# Fitting a nanobody to the strands and loops of a methyltransferase

How do you grip a surface where greasy side chains lie among charged ones? Covering the greasy patches releases water, but any charge or backbone group buried along the way needs a new partner. That is the problem at this site on cobalt-precorrin-7 (C(5))-methyltransferase from Lactobacillales.

Target sequence: MITVTGIGPGEETLVLNRVLDEIKQAEIVIGSTRQLEIVPSTFTGLKKELPKKLSELEDFLQQEKAKRIVLLASGEPLLYGIGNWLSNKFDEEEIQIIPGISSMQYLFSRLKLSMNDTYLTSSHGKEPNFDLILSLPKVALVTDEKIGPFQIAEEIRRRGLNRTIFIGENLSYPEEKIRTFNESTVPNEKYEMNVVVLLDEG

Starting nanobody: QLQLVESGGGLVQAGGSLRLSCTASGSVLTMGWFRQGPGKEREFVASILWYTGDAYYVDSVKGRFTISRDNAKNTLYLQMNSLKSEDTAVYYCAALELSGNRVKFHWGKGTRVTVSS

Predicted starting complex, target first:
């Protein structure tokens, strides 16, 4: 049984109790070095670092799936996360998915903004559908190094549109930074791991 | 329409201090300060999440500037200490007004800060 479980945005108190229960029963726990830090010192199974290639992870999981395996996912496993990959590679009966608090949810909570009618998307790995998302009143994106907050702001400016732009970096970690801009004031700088929220001003 | 009234700018010698104020006429979600130096674009200085009081700063002002708010007076402050000539700019109060599910970004008229050597 392969259980993928969301560990929340980063803060230890935002890890759901169910995650710790799944780890306690696991024979193997898989995650990045940082993700594995949540594993209690009392865990006696195998802690395995996530391999660099997903094909290596797939081979390991196929070989070991008779054991109780926990795969750690940052935030929410199905929100542009490894849970989507797992669901595509394994049969429904072989997997369990445990939700976590996404960094998007966390950002809305910090801002005290309603998440209702928010379009959720990503710039990770490819250009977002700007025609669509800039037609909508409320959008949240996870971003990457190529298409980050400044590039999104540039596209808004190029189209002659106006948006309120929230940028949350390192959400729920001590280095957290939450700033508000419009399309003309987003700085051209390197951003840490971030979520962008776009609101139509009108 | 939300109104932002700024005050506290002026001429000060390097190493000196100033305190900027900005009073909002209505409910805000976030407030902050931006500045625009001669021949430069408007840049972020500091902001505050209104209800939590959590504050964020551009690196160049950390340790020298302090943003704060007074909820009762609906007023934002920027305490600027150890001022440098590069801090010379027009300082703009910015606020995000929340009305239902919609937000609107507002700018003040600006207050001039001049730091002389």

All structures and outcomes here are computed predictions, and none was measured. Each design is compared with the running best, initially the starting nanobody. Mutations are always in the binder, and numbering is sequential along each chain, with no antibody scheme.

## 1. T30→S

Q: What does T30→S, at the end of the first binding loop (CDR1), do?

A: It is predicted to bind worse. T30 only brushes target T180, yet removing its methyl group leaves the nanobody without a reliable placement. So slight a contact does not explain the loss.

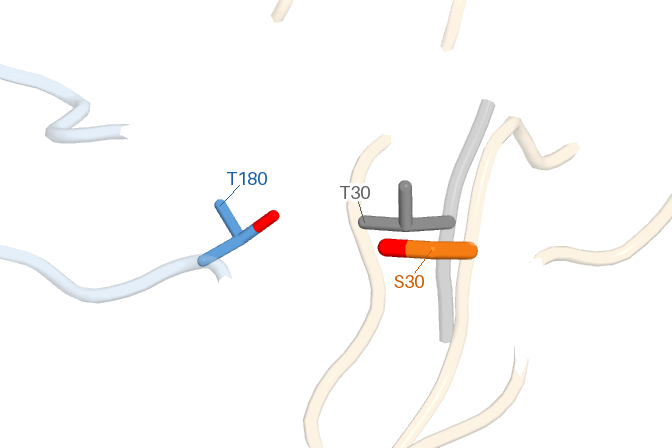
T30→S beside target T180, with the old side chain gray, the new one orange and target residues blue. Dashes in these pictures mark polar contacts in a single prediction; the discussion ignores those that don't recur across predictions.

## 2. F105→N

Q: How does F105→N, in the third binding loop (CDR3), fare?

A: It ranks lower. F105 rests against target strand residues T180 and F181, while the asparagine design has no dependable pose. A small polar amide probably cannot replace the ring's broad nonpolar face.

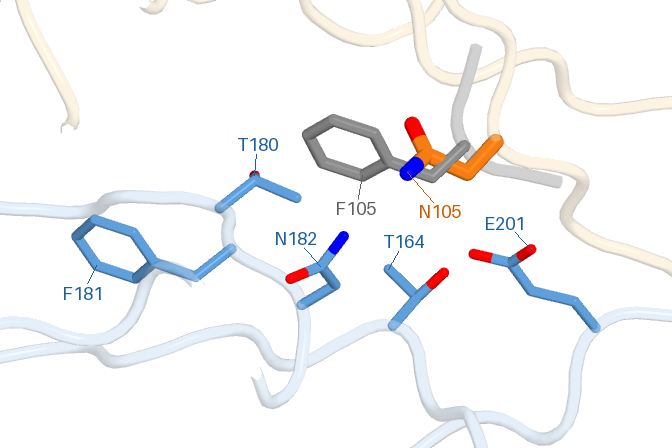
F105→N near target T180, F181 and N182.

## 3. Y56→K

Q: What about Y56→K, at the far end of CDR2?

A: This is expected to hurt badly. Y56 hydrogen-bonds to target R110 and lies along E176, K177 and I178. With lysine, the placement becomes uncertain. Losing the ring may be the main cost, perhaps worsened by a positive charge near the target's R110 and K177.

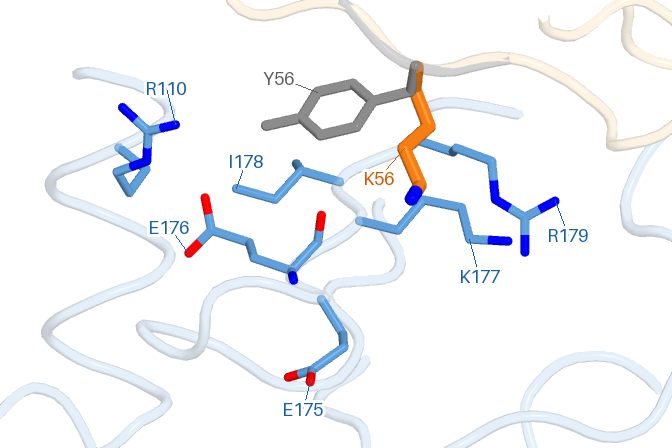
Y56→K laid onto the earlier design's pose, near target R110, E176, K177 and I178.

## 4. Y56→I

Q: How does a nonpolar replacement, Y56→I, compare with the running best?

A: It ranks far lower, and no clear binding mode emerges. Isoleucine is short and branched, so it probably cannot cover target E176 through I178 as the flat tyrosine does.

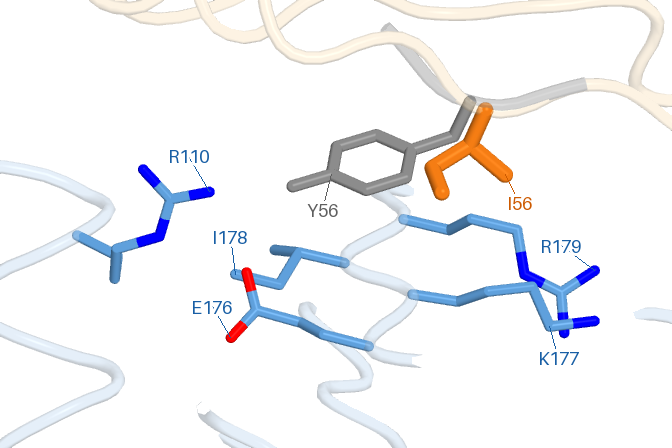
Y56→I with target R110, E176, K177 and I178.

## 5. Y56→F

Q: What happens when Y56→F removes just the hydroxyl?

A: The mutation is predicted to be harmless. The hydrogen bond to target R110 goes, but the ring still covers E176, K177 and I178, suggesting that it matters more than the hydroxyl. With no gain, the running best keeps tyrosine.

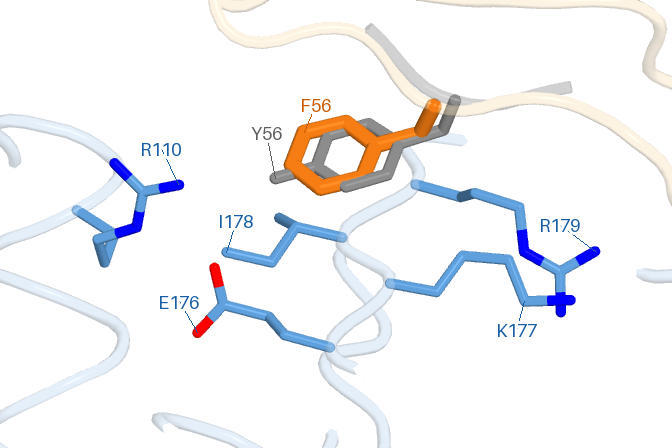
Y56→F with target R110, E176, K177 and I178.

## 6. D54→L

Q: Does D54→L, in CDR2, help or hurt?

A: Predicted binding is much weaker. D54 forms a salt bridge with R110 on a target helix, and the leucine design cannot be placed with confidence. The likely cost is offering a greasy group to an arginine that had a negative partner.

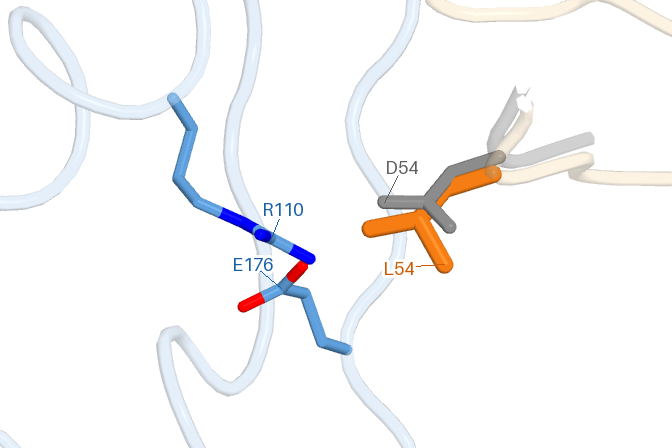
D54→L near target R110 and E176.

## 7. T52→V

Q: What comes of T52→V, a CDR2 swap between similar shapes?

A: It is expected to hurt. T52 makes only glancing contact with target R110, and valine leaves the pose unresolved. The hydroxyl may support the loop or favor water, but the contacts do not settle the cause.

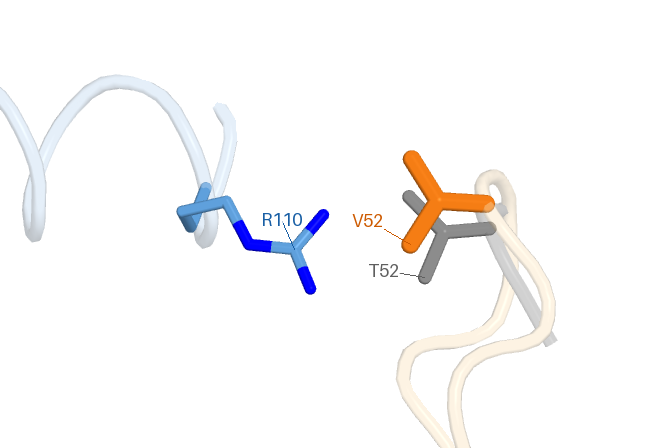
T52→V beside target R110.

## 8. L49→H

Q: How does L49→H, at the start of CDR2, turn out?

A: The design is predicted to bind far worse. L49 meets target I178 in a hydrophobic contact, whereas histidine yields no trustworthy arrangement. Its rigid, polar ring is plausibly a poor partner for isoleucine.

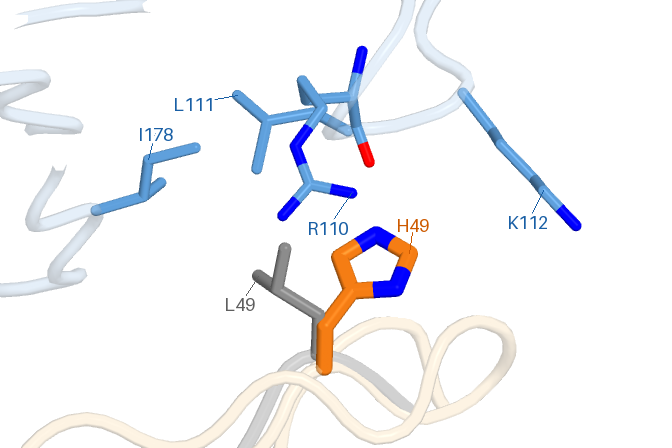
L49→H laid onto the earlier design's pose, near target R110, L111, K112 and I178.

## 9. F105→Y

Q: What does adding a hydroxyl through F105→Y do?

A: It weakens predicted binding. Phenylalanine's fit against target T180 and F181 gives way to an uncertain pose. Together with the asparagine result, this suggests that the spot prefers a wholly nonpolar side chain.

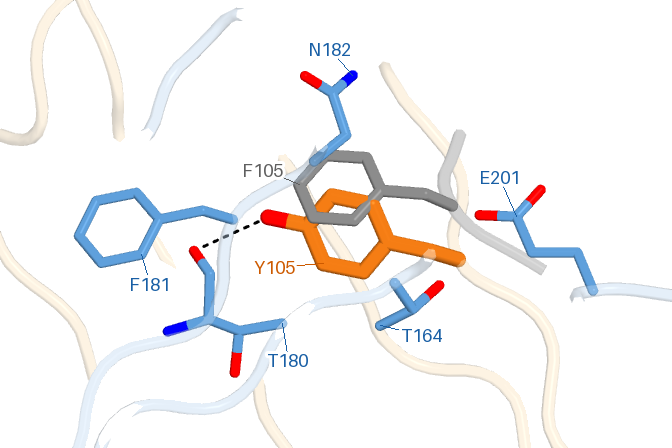
F105→Y near target T180, F181 and N182.

## 10. T30→A

Q: Where does T30→A rank?

A: Far lower. Alanine lacks both the hydroxyl and the branching of threonine, and the nanobody's position becomes doubtful. T30's light touch on target T180 does not account for so large an effect.

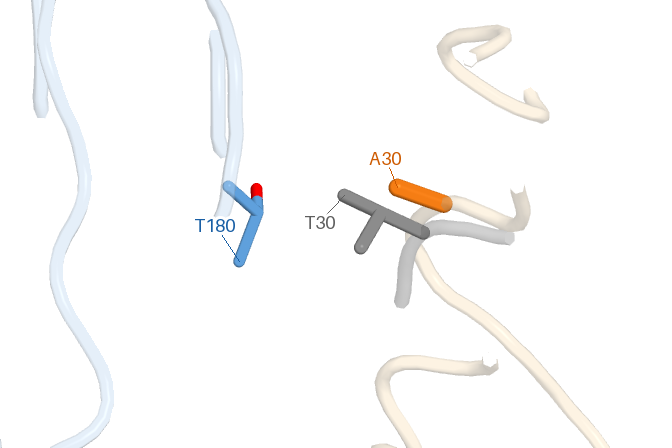
T30→A beside target T180.

## 11. V103→G

Q: What if V103→G removes a CDR3 side chain altogether?

A: The design is predicted to bind more tightly and becomes the running best. V103 sits against target T164 and L199. Glycine gives up that packing, and its backbone hydrogen-bonds to target T164 and to the backbone of D200. Its small size and flexibility probably let the main chain come closer.

Elsewhere, binder L29 gains contact with target F166, binder T30 hydrogen-bonds to target T180, and binder N101 to target K138. Binder R102 loses its hydrogen bond to the backbone of target G202.

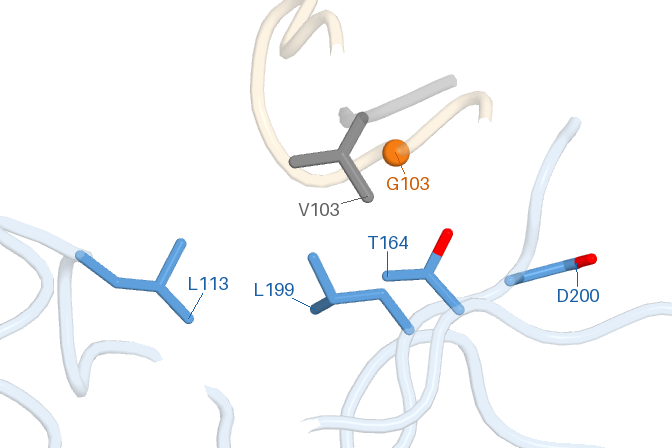
V103→G among target L113, T164, L199 and D200.

## 12. S99→R

Q: How does S99→R, also in CDR3, fare?

A: It ranks higher and is carried forward with G103. Serine has no consistent target contact, and arginine only grazes G202, the last residue of the target chain. Meanwhile, binder G103 trades its hydrogen bond to target T164 for a backbone pairing with G202. The benefit may therefore be indirect, arising from how the loop sits.

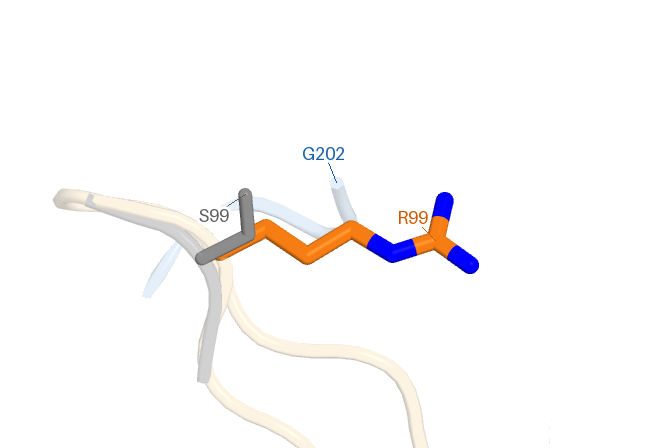
S99→R beside target G202.

## 13. Y56→I

Q: With G103 and R99 in place, what does Y56→I do?

A: It is predicted to bind far more weakly. Tyrosine now lies against target K177 and I178, while isoleucine touches K177 and R179 and misses I178. Binder G103 also loses its backbone bond to target G202. The flat ring again seems important for seating the nanobody.

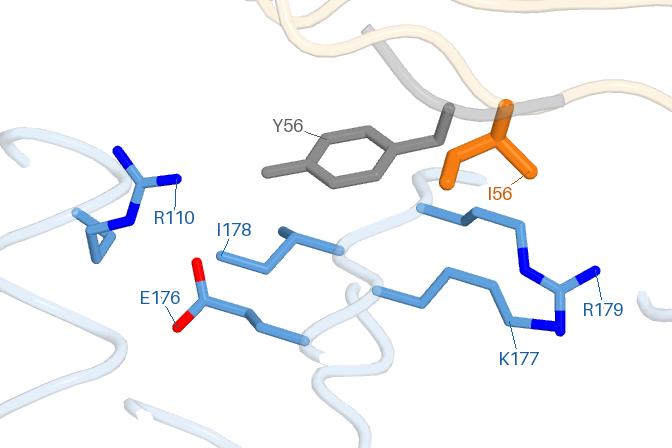
Y56→I with target K177, I178 and R179.

## 14. R102→S

Q: What is the effect of R102→S in CDR3?

A: It is predicted to be very harmful. In the running best, R102 forms a salt bridge with target D200, hydrogen-bonds to the backbone of E201 and leans on G202. Serine merely touches D200 and E201. Binder L96 also loses contact with target T180, and binder G103 its bond to G202. Arginine's reach and charge probably help hold the target's acidic tail.

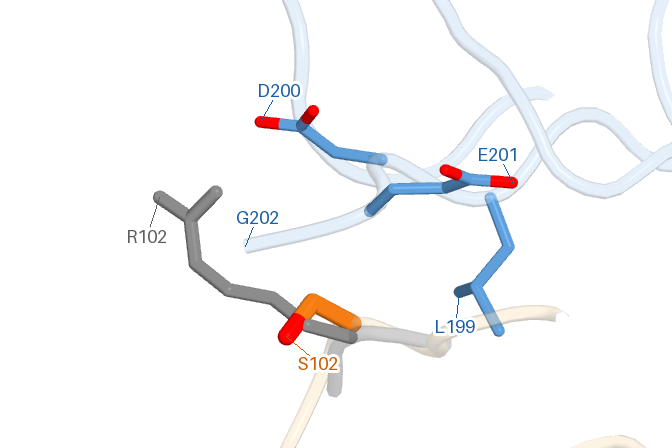
R102→S with target L199, D200, E201 and G202.

## 15. Y51→D

Q: What happens when Y51→D replaces a CDR2 ring with an acid?

A: The mutation is expected to help, and it joins the running best. Tyrosine simply rests against target K112, whereas aspartate forms a salt bridge with it. That pairing apparently outweighs both the lost ring and a new close approach between like charges, binder D54 and target E176.

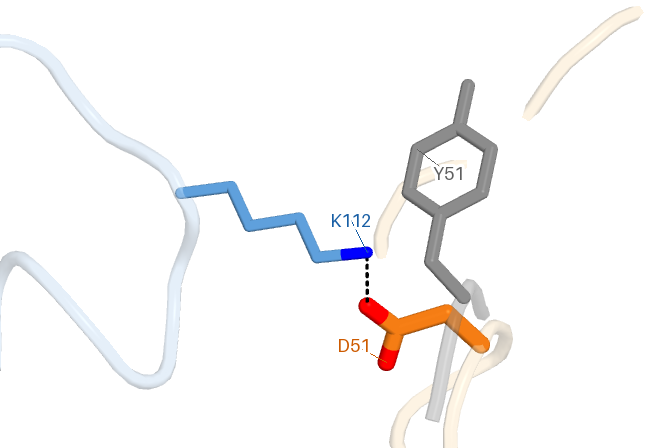
Y51→D beside target K112.

## 16. T30→S

Q: How does T30→S behave in this background?

A: It ranks about the same, so threonine stays. Either side chain just skims target T180. The same mutation ranks lower in the starting nanobody, so a better-anchored interface may tolerate losing the methyl group, though the local contacts do not show why.

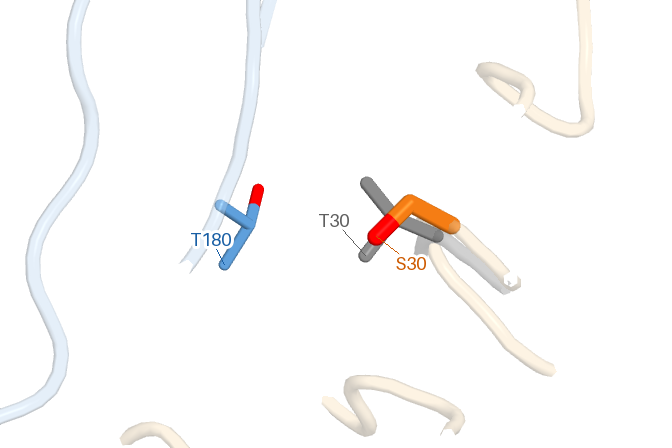
T30→S next to target T180.

## 17. G103→V

Q: What does restoring valine with G103→V do?

A: The design is predicted to bind much worse. Valine regains its contacts with target T164 and L199, but the backbone hydrogen bonds to D200 and G202 disappear, as does the bond from binder N101 to target K138. The comparison in both directions suggests that backbone pairing is worth more here than side-chain packing.

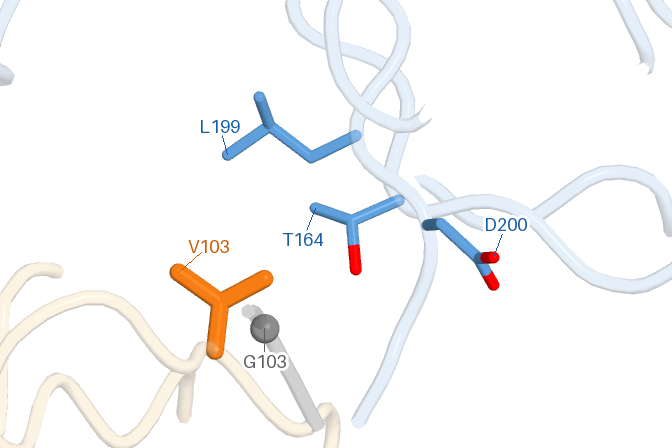
G103→V among target T164, L199 and D200.

## What this target wants from a binder

The overall best is design 15, which carries V103→G, S99→R and Y51→D. It ranks far above the start, and its interface is predicted with confidence.

Final sequence: QLQLVESGGGLVQAGGSLRLSCTASGSVLTMGWFRQGPGKEREFVASILWDTGDAYYVDSVKGRFTISRDNAKNTLYLQMNSLKSEDTAVYYCAALELRGNRGKFHWGKGTRVTVSS

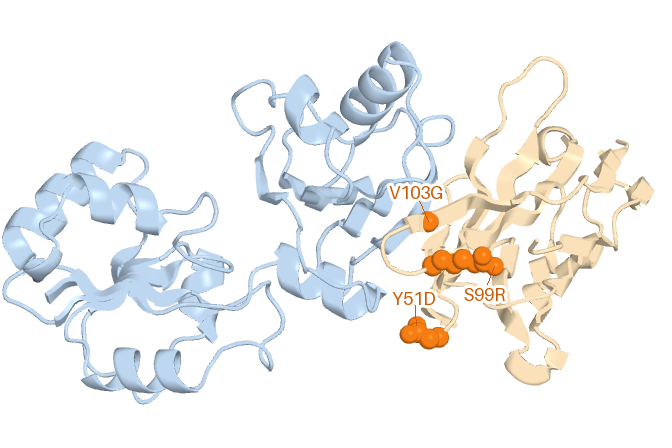
The final complex, with the target pale blue, the binder pale orange and side chains that differ from the start as orange spheres.

Over the target's strands, the predictions favor nonpolar and aromatic side chains: binder L49 against target I178, a ring at binder position 56 along target K177 and I178, and binder F105 against target T180, F181 and N182. Binder L29, F34, F44, L96, L98 and W107 extend the packing, though no design tests them.

Around that patch, they favor complementary charges. Binder D51 and D54 pair with target K112 and R110. Near the target's acidic tail, arginine outranks serine at binder positions 99 and 102, although neither forms a salt bridge in the final model. Glycine is preferred at binder position 103, where the backbone pairs with target D200 and G202.

The predictions argue against more polar residues at binder positions 49 and 105, losing the ring at 56, leucine in place of the acid at 54, and valine at 103. They also favor keeping binder T30 and T52, where even a small change to a lightly contacting residue can weaken predicted binding.